A helical minibinder against DNA methyltransferase

A glutamate on a helix of DNA methyltransferase stood at the centre of this site, where charged and nonpolar side chains of a 63-residue minibinder converged. The structures and effects on binding described here were a prediction model's best guesses, and none was measured.

Target sequence: MDEIAVERVLRIVELVPAARVVAYGTVGAVADCSPRYVGRVMREFGSNVTWWRVVNAAGILPPEIFARARIHWEDEGTPHSHDRVERVAFVDVDELDELWRTHGIEPKCG

Starting binder: SEEKREINKIAREIFLDEISKAMKRGDKEKVEKIKSYKRNFREGAKEGIKEAFEKFVRAVASL

Computed backbone of the complex, before any changes:
């Protein structure tokens, strides 16, 4: 995988605030890559970032990781029901892009 | 491990900052070196993240 693209995705995920979450597609839109690529990066390198803040568009996680993520959501105060993160917790593309523009380090390809 | 996440975060910030600087100068050789150093950090971190981080910082500082 391209190191620059990988690190861009991971940095964008790190900018998601506590008690908030983001959909894979939203990360991809800001990182200029596909949601599938974001998923690959999260599977391979996600343990080194705040992985519980990245969810599917419905706010649902597979059962095998849901319990671990819920511990983090409760600790951070993330709005959630018994089976999903609430819509109010989602960072949309405009907010994430603003966080990236303000706090990100955008490598420029020459 | 929060410590591992913090070290990875700092290494990522150094990587992206140095890549951005090298790209602005058009220094393609430096870009490839920095990429190589980050790969070495990732591999070395499997055996000891603090030592791997120190090596990464020294390598980048030597550019």
């Amino acid at each position: 995988m391209d190191e620059i693209a990988v690190e861009r995705v991971l940095r964008i995920v790190e900018l998601v605030p506590a008690a908030r979450v983001v959909a894979y597609g939203t990360v991809g839109a800001v990182a200029d890559c596909s949601p599938r690529y974001v998923g690959r990066v999260m599977r391979e390198f996600g343990s080194n970032v705040t992985w519980w803040r990245v969810v599917n568009a419905a706010g649902i996680l597979p059962p095998e990781i849901f319990a671990r993520a819920r511990i983090h959501w409760e600790d951070e105060g993330t709005p959630h029901s018994h089976d999903r993160v609430e819509r109010v917790a989602f960072v949309d593309v405009d907010e994430l892009d603003e966080l990236w523009r303000t706090h990100g380090i955008e490598p420029k390809c020459g | 491990s929060e410590e591992k996440r913090e070290i990875n975060k700092i290494a990522r910030e150094i990587f992206l900052d140095e890549i951005s600087k090298a790209m602005k100068r058009g220094d393609k050789e430096k870009v490839e070196k920095i990429k190589s150093y980050k790969r070495n950090f990732r591999e070395g971190a499997k055996e000891g993240i603090k030592e791997a981080f120190e090596k990464f910082v020294r390598a980048v500082a030597s550019l």

That glutamate, target E7, formed salt bridges with R12 on the binder's first helix and with K38 and R42 on its second. The first helix ran from target N48 and W52, across R11, to the loop bearing I105 and P107. Each variant was made from the best design so far, the incumbent, and compared with it.

N8F+D17L changed the first helix, where N8 lay against target N48 and D17 grazed target I105. The variant was a better predicted binder and became the incumbent. F8 stayed against N48, while L17 packed on I105. Leucine plausibly suited that nonpolar neighbour better than aspartate had, though either substitution could have supplied the gain.

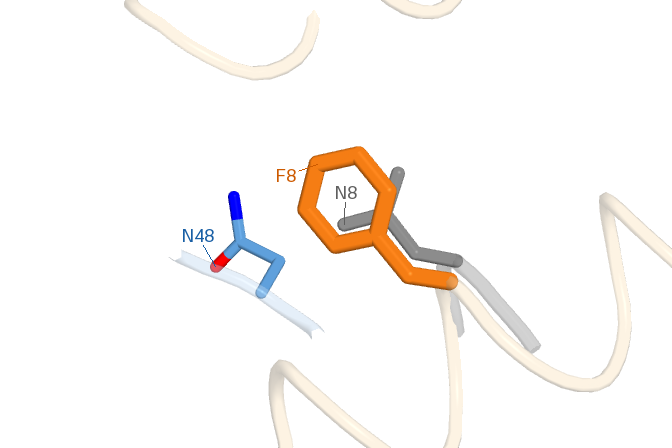
N8F beside target N48, with the old side chain gray, the new one orange and the target residue blue. The close-ups each come from a single predicted structure, whose polar contacts are dashed; some don't hold up in repeat predictions, and the text doesn't count them.

R12V+L16V shortened two central side chains. R12 had formed salt bridges with target E7 and E14 while lying along L10 and R11, and L16 had touched target E7, R11, I105 and P107. A far poorer predicted binder resulted, with no reliable placement on the target. Valine probably lacked the reach for these contacts, and it could not replace arginine's charge.

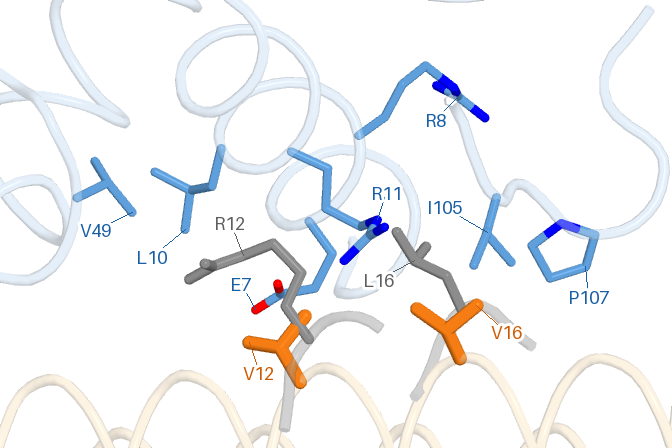
R12V+L16V with target E7, R8, L10, R11, V49, I105 and P107.

In K9Y+E13K+K35I, the replaced K9 had rested on target E14 near R11, E13 had paired with R11, and K35 on the second helix had lain against target E3 and I4. This was a much poorer predicted binder, and its pose was uncertain. Lysine at position 13 may have repelled R11, but its effect was not isolated.

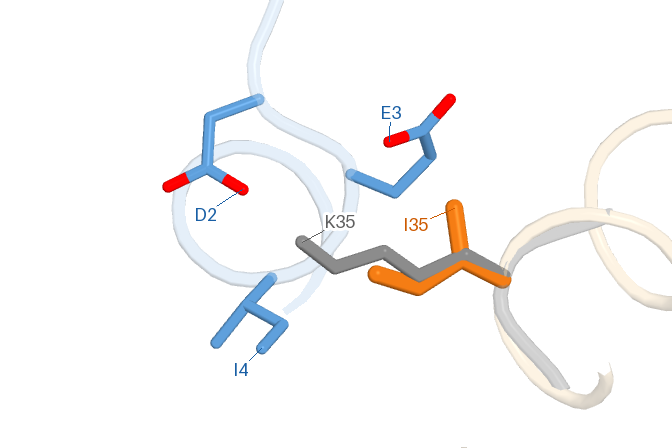
K35I laid onto the earlier design's pose, near target D2, E3 and I4.

K9L+L16I+R39L altered K9 beside target E14, L16 between the target's helix and loop, and the second helix's R39, which formed a salt bridge with target E3. The variant proved a far poorer predicted binder and could not be placed with confidence. Loss of the E3 pairing or isoleucine's branching near the backbone could each have contributed.

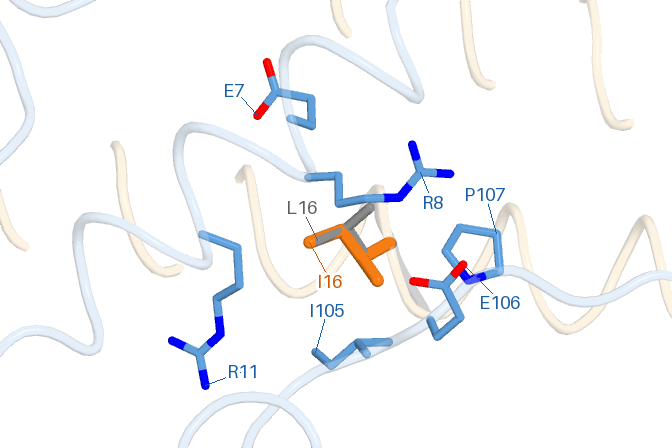
L16I laid onto the earlier design's pose, among target E7, R8, R11, I105, E106 and P107.

L16N+M23W changed the same leucine together with M23, which lay along target P107, K108 and C109 and made a backbone hydrogen bond to G110. The pair gave a much poorer predicted binder with no dependable pose. Asparagine may have been too polar for the leucine's niche, or tryptophan too bulky for the loop.

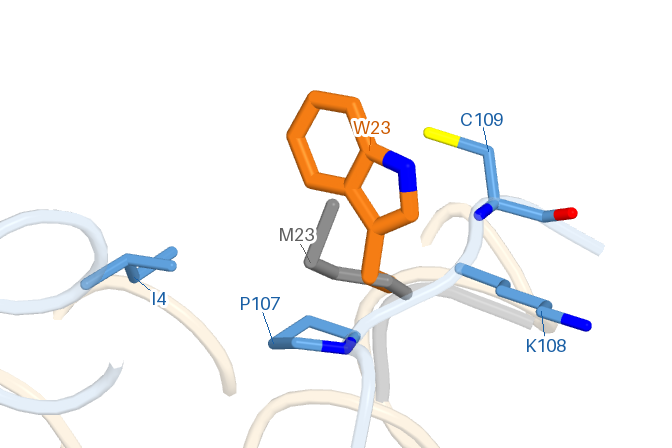
M23W laid onto the earlier design's pose, near target I4, P107, K108 and C109.

K35Y replaced only the lysine resting on target E3 and I4. It was enough to make a far poorer predicted binder, whose contacts could not be assigned. A flexible, positive side chain presumably suited this acidic end of the target helix better than a rigid ring.

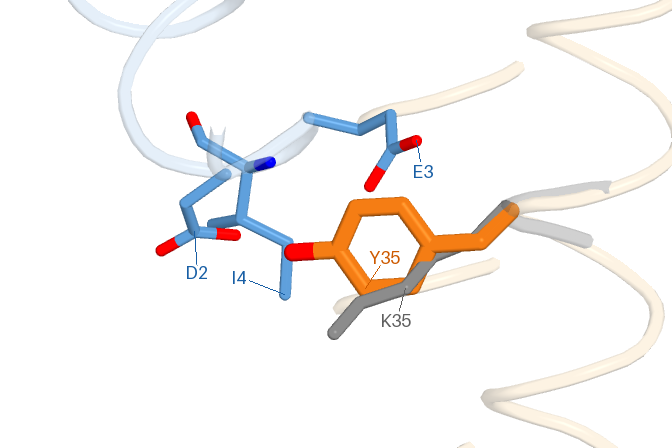
K35Y laid onto the earlier design's pose, beside target D2, E3 and I4.

K4Y+R12L+R42F removed positive charge from both helices. K4 had brushed target N48, R12 had bridged target E7 and E14, and R42 had paired with E7 while touching target F45. The outcome was a far poorer predicted binder without a settled pose, most likely because the glutamates lost charged partners.

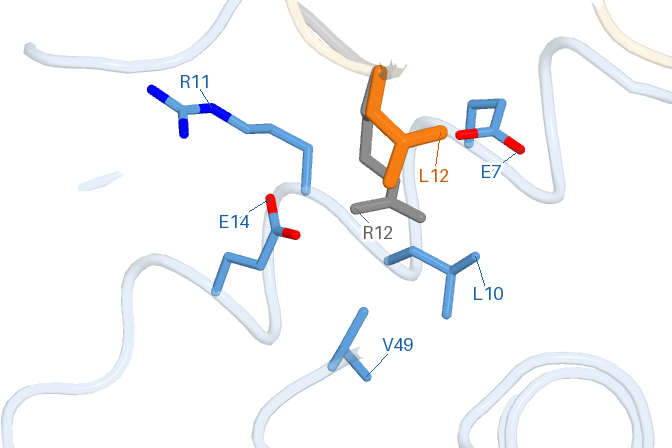
R12L laid onto the earlier design's pose, with target E7, L10, R11, E14 and V49.

R42A cut back the arginine that reached target E7 and F45. This variant was a poorer predicted binder. Alanine made no lasting contact, and although binder K38 now packed against E7, that apparently did not make up for the missing charge.

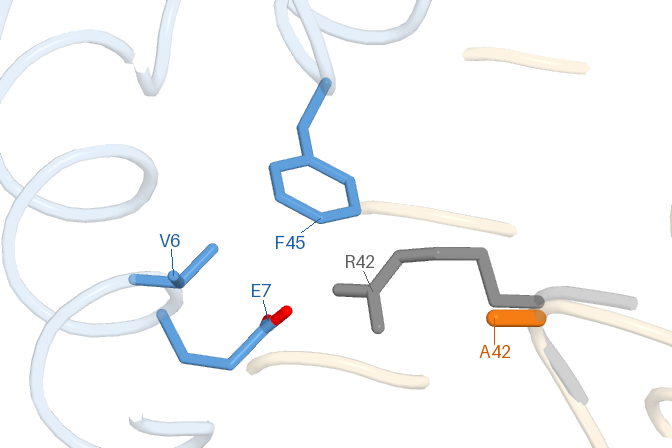
R42A near target V6, E7 and F45.

F8H+M23Q+K38Y exchanged the ring on target N48, the methionine on the P107 loop and a lysine paired with target E7. Together they made a poorer predicted binder. H8 hydrogen-bonded to N48, Q23 to the backbone of target K108 and Y38 to E7, while binder K35 stopped packing on target E3. The new hydrogen bonds may have been worth less than the lost salt bridge and packing.

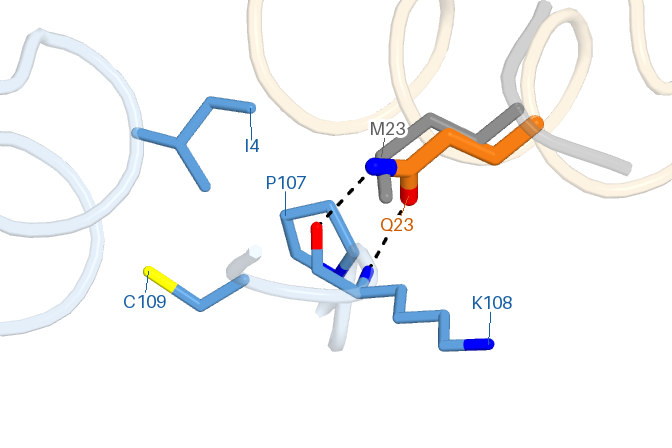
M23Q with target I4, P107, K108 and C109.

F8R put arginine in place of the phenylalanine against target N48. The predicted binder was far poorer, and its position was unresolved. With no contacts to explain this, one possibility was that a long, charged side chain fitted badly where asparagine and phenylalanine had been accommodated.

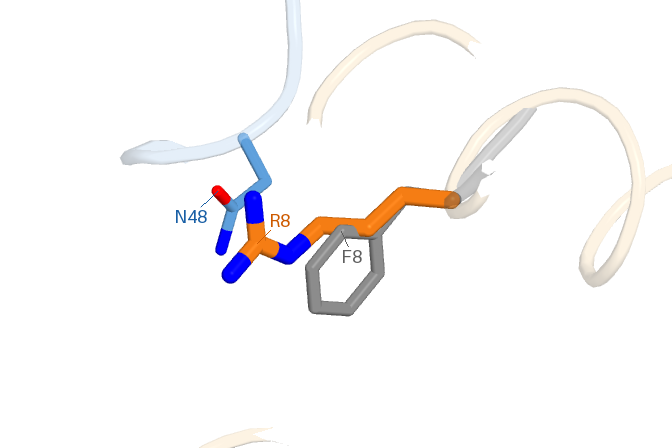
F8R laid onto the earlier design's pose, beside target N48.

L16Q introduced an amide where leucine had nestled among target E7, R11, I105 and P107. On its own it yielded a far poorer predicted binder with no trustworthy pose. The position seemed to need a nonpolar side chain, and the earlier valine and isoleucine variants hinted, less cleanly, that shape mattered too.

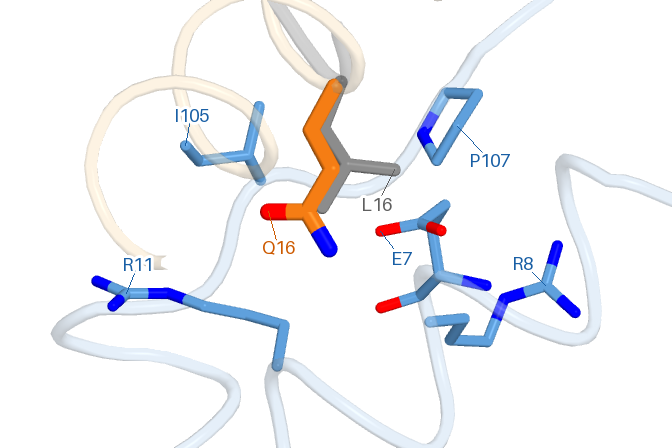
L16Q laid onto the earlier design's pose, among target E7, R8, R11, I105 and P107.

F8R+I19L+K35H changed F8 at target N48, I19 at target I4 and P107, and K35 at target E3 and I4. It emerged as a much poorer predicted binder, with no clear placement. F8R alone had done similar harm, so little could be inferred about its companions.

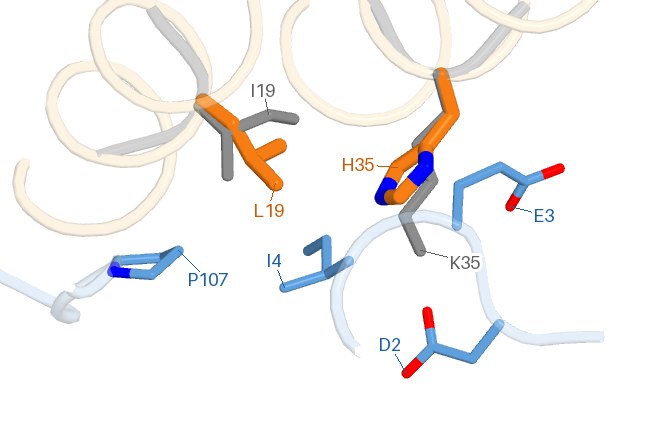
K35H+I19L laid onto the earlier design's pose, near target D2, E3, I4 and P107.

M23Q by itself replaced the methionine lying along target P107 to C109. The variant was about as good a predicted binder as the incumbent, which was retained. Q23 left the loop and only grazed target I4. The methionine's contacts therefore seemed dispensable, pointing to F8H or K38Y as the likelier cause of the earlier setback.

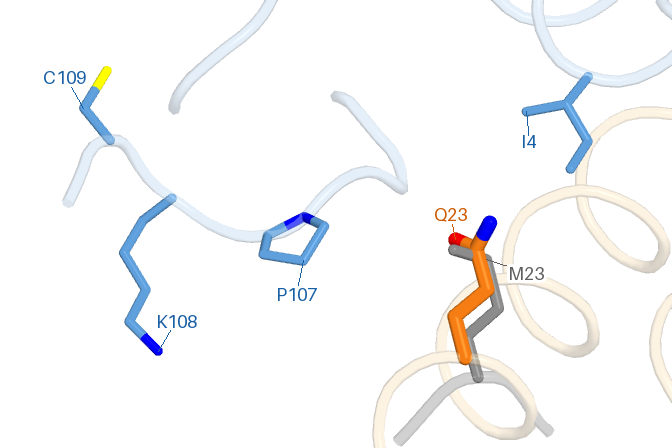
M23Q beside target I4, P107, K108 and C109.

E13I replaced a first-helix glutamate that formed a salt bridge with target R11 and touched target I105. A better predicted binder resulted and took over as incumbent. I13 packed on both residues, and binder K9 no longer sat close to the like charge of R11. Nonpolar contact with the arginine's stem, perhaps aided by reduced repulsion, appeared to outweigh the salt bridge.

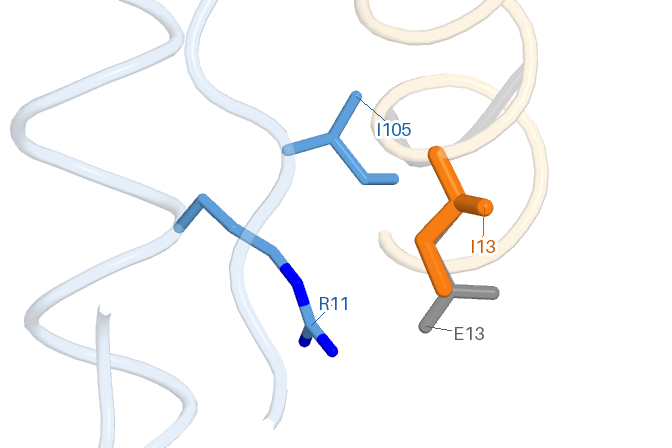
E13I with target R11 and I105.

S20E+S36E+R42K involved S20, which skimmed target I105 to K108, S36 on the second helix, which had no consistent contact, and R42 at target E7 and F45. The combination was a better predicted binder and was carried forward. E20 only brushed I105, E36 stayed clear of the target, and K42 lightly touched E7. Binder F15 also lost its packing on target E3, as did L16 and I19 on target P107. These contacts did not explain the gain, although lysine, unlike alanine, kept a positive charge near E7.

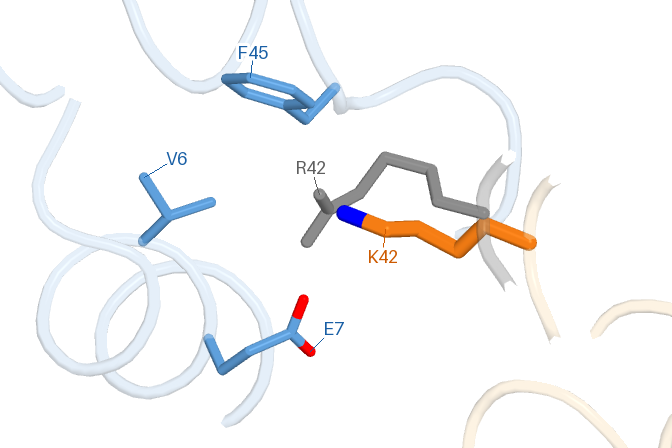
R42K near target V6, E7 and F45.

I19F+E20P altered neighbours in the first helix, I19 against target I4 and E20 at the edge of target I105. This made a far poorer predicted binder that lacked a reliable pose. Proline probably disrupted the helix, and phenylalanine may have crowded I4.

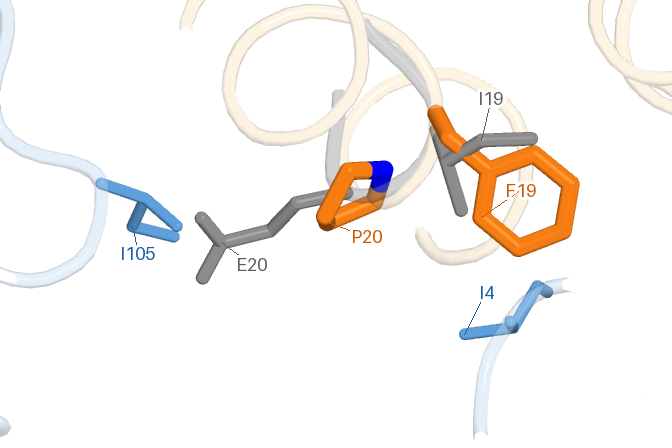
I19F+E20P laid onto the earlier design's pose, beside target I4 and I105.

The best design carried N8F+E13I+D17L+S20E+S36E+R42K. It was a far better predicted binder than the start, with a confidently modelled interface.

Final binder: SEEKREIFKIARIIFLLEIEKAMKRGDKEKVEKIKEYKRNFKEGAKEGIKEAFEKFVRAVASL

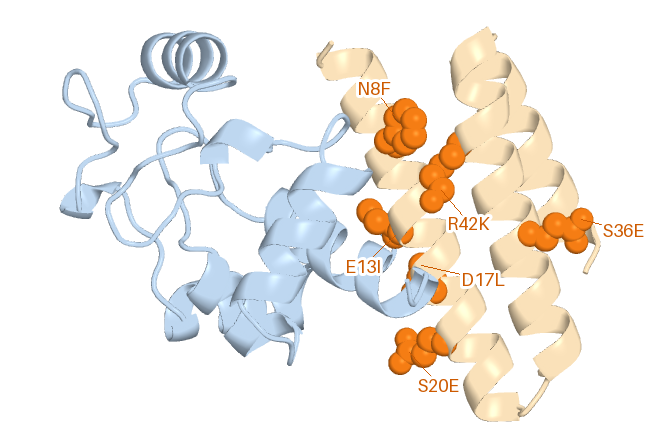
The whole final complex, with the target pale blue, the binder pale orange and side chains that differ from the start as orange spheres.

The predictions favored positive side chains facing the target's glutamates: binder R12 between E7 and E14, K38 and a cation at position 42 near E7, and K35 and R39 at E3. Beside these they favored a nonpolar strip, with binder I13 and L16 on target R11, L16 and L17 on target I105, and F15 and I19 on target I4. Binder R5, never varied, and F8 covered the region around target N48, while position 23 tolerated glutamine. The clearest things to avoid in the binder were arginine at 8, a polar residue at 16, tyrosine at 35 and alanine at 42. Combined substitutions also argued against removing R12, placing lysine at 13 or putting proline in the first helix.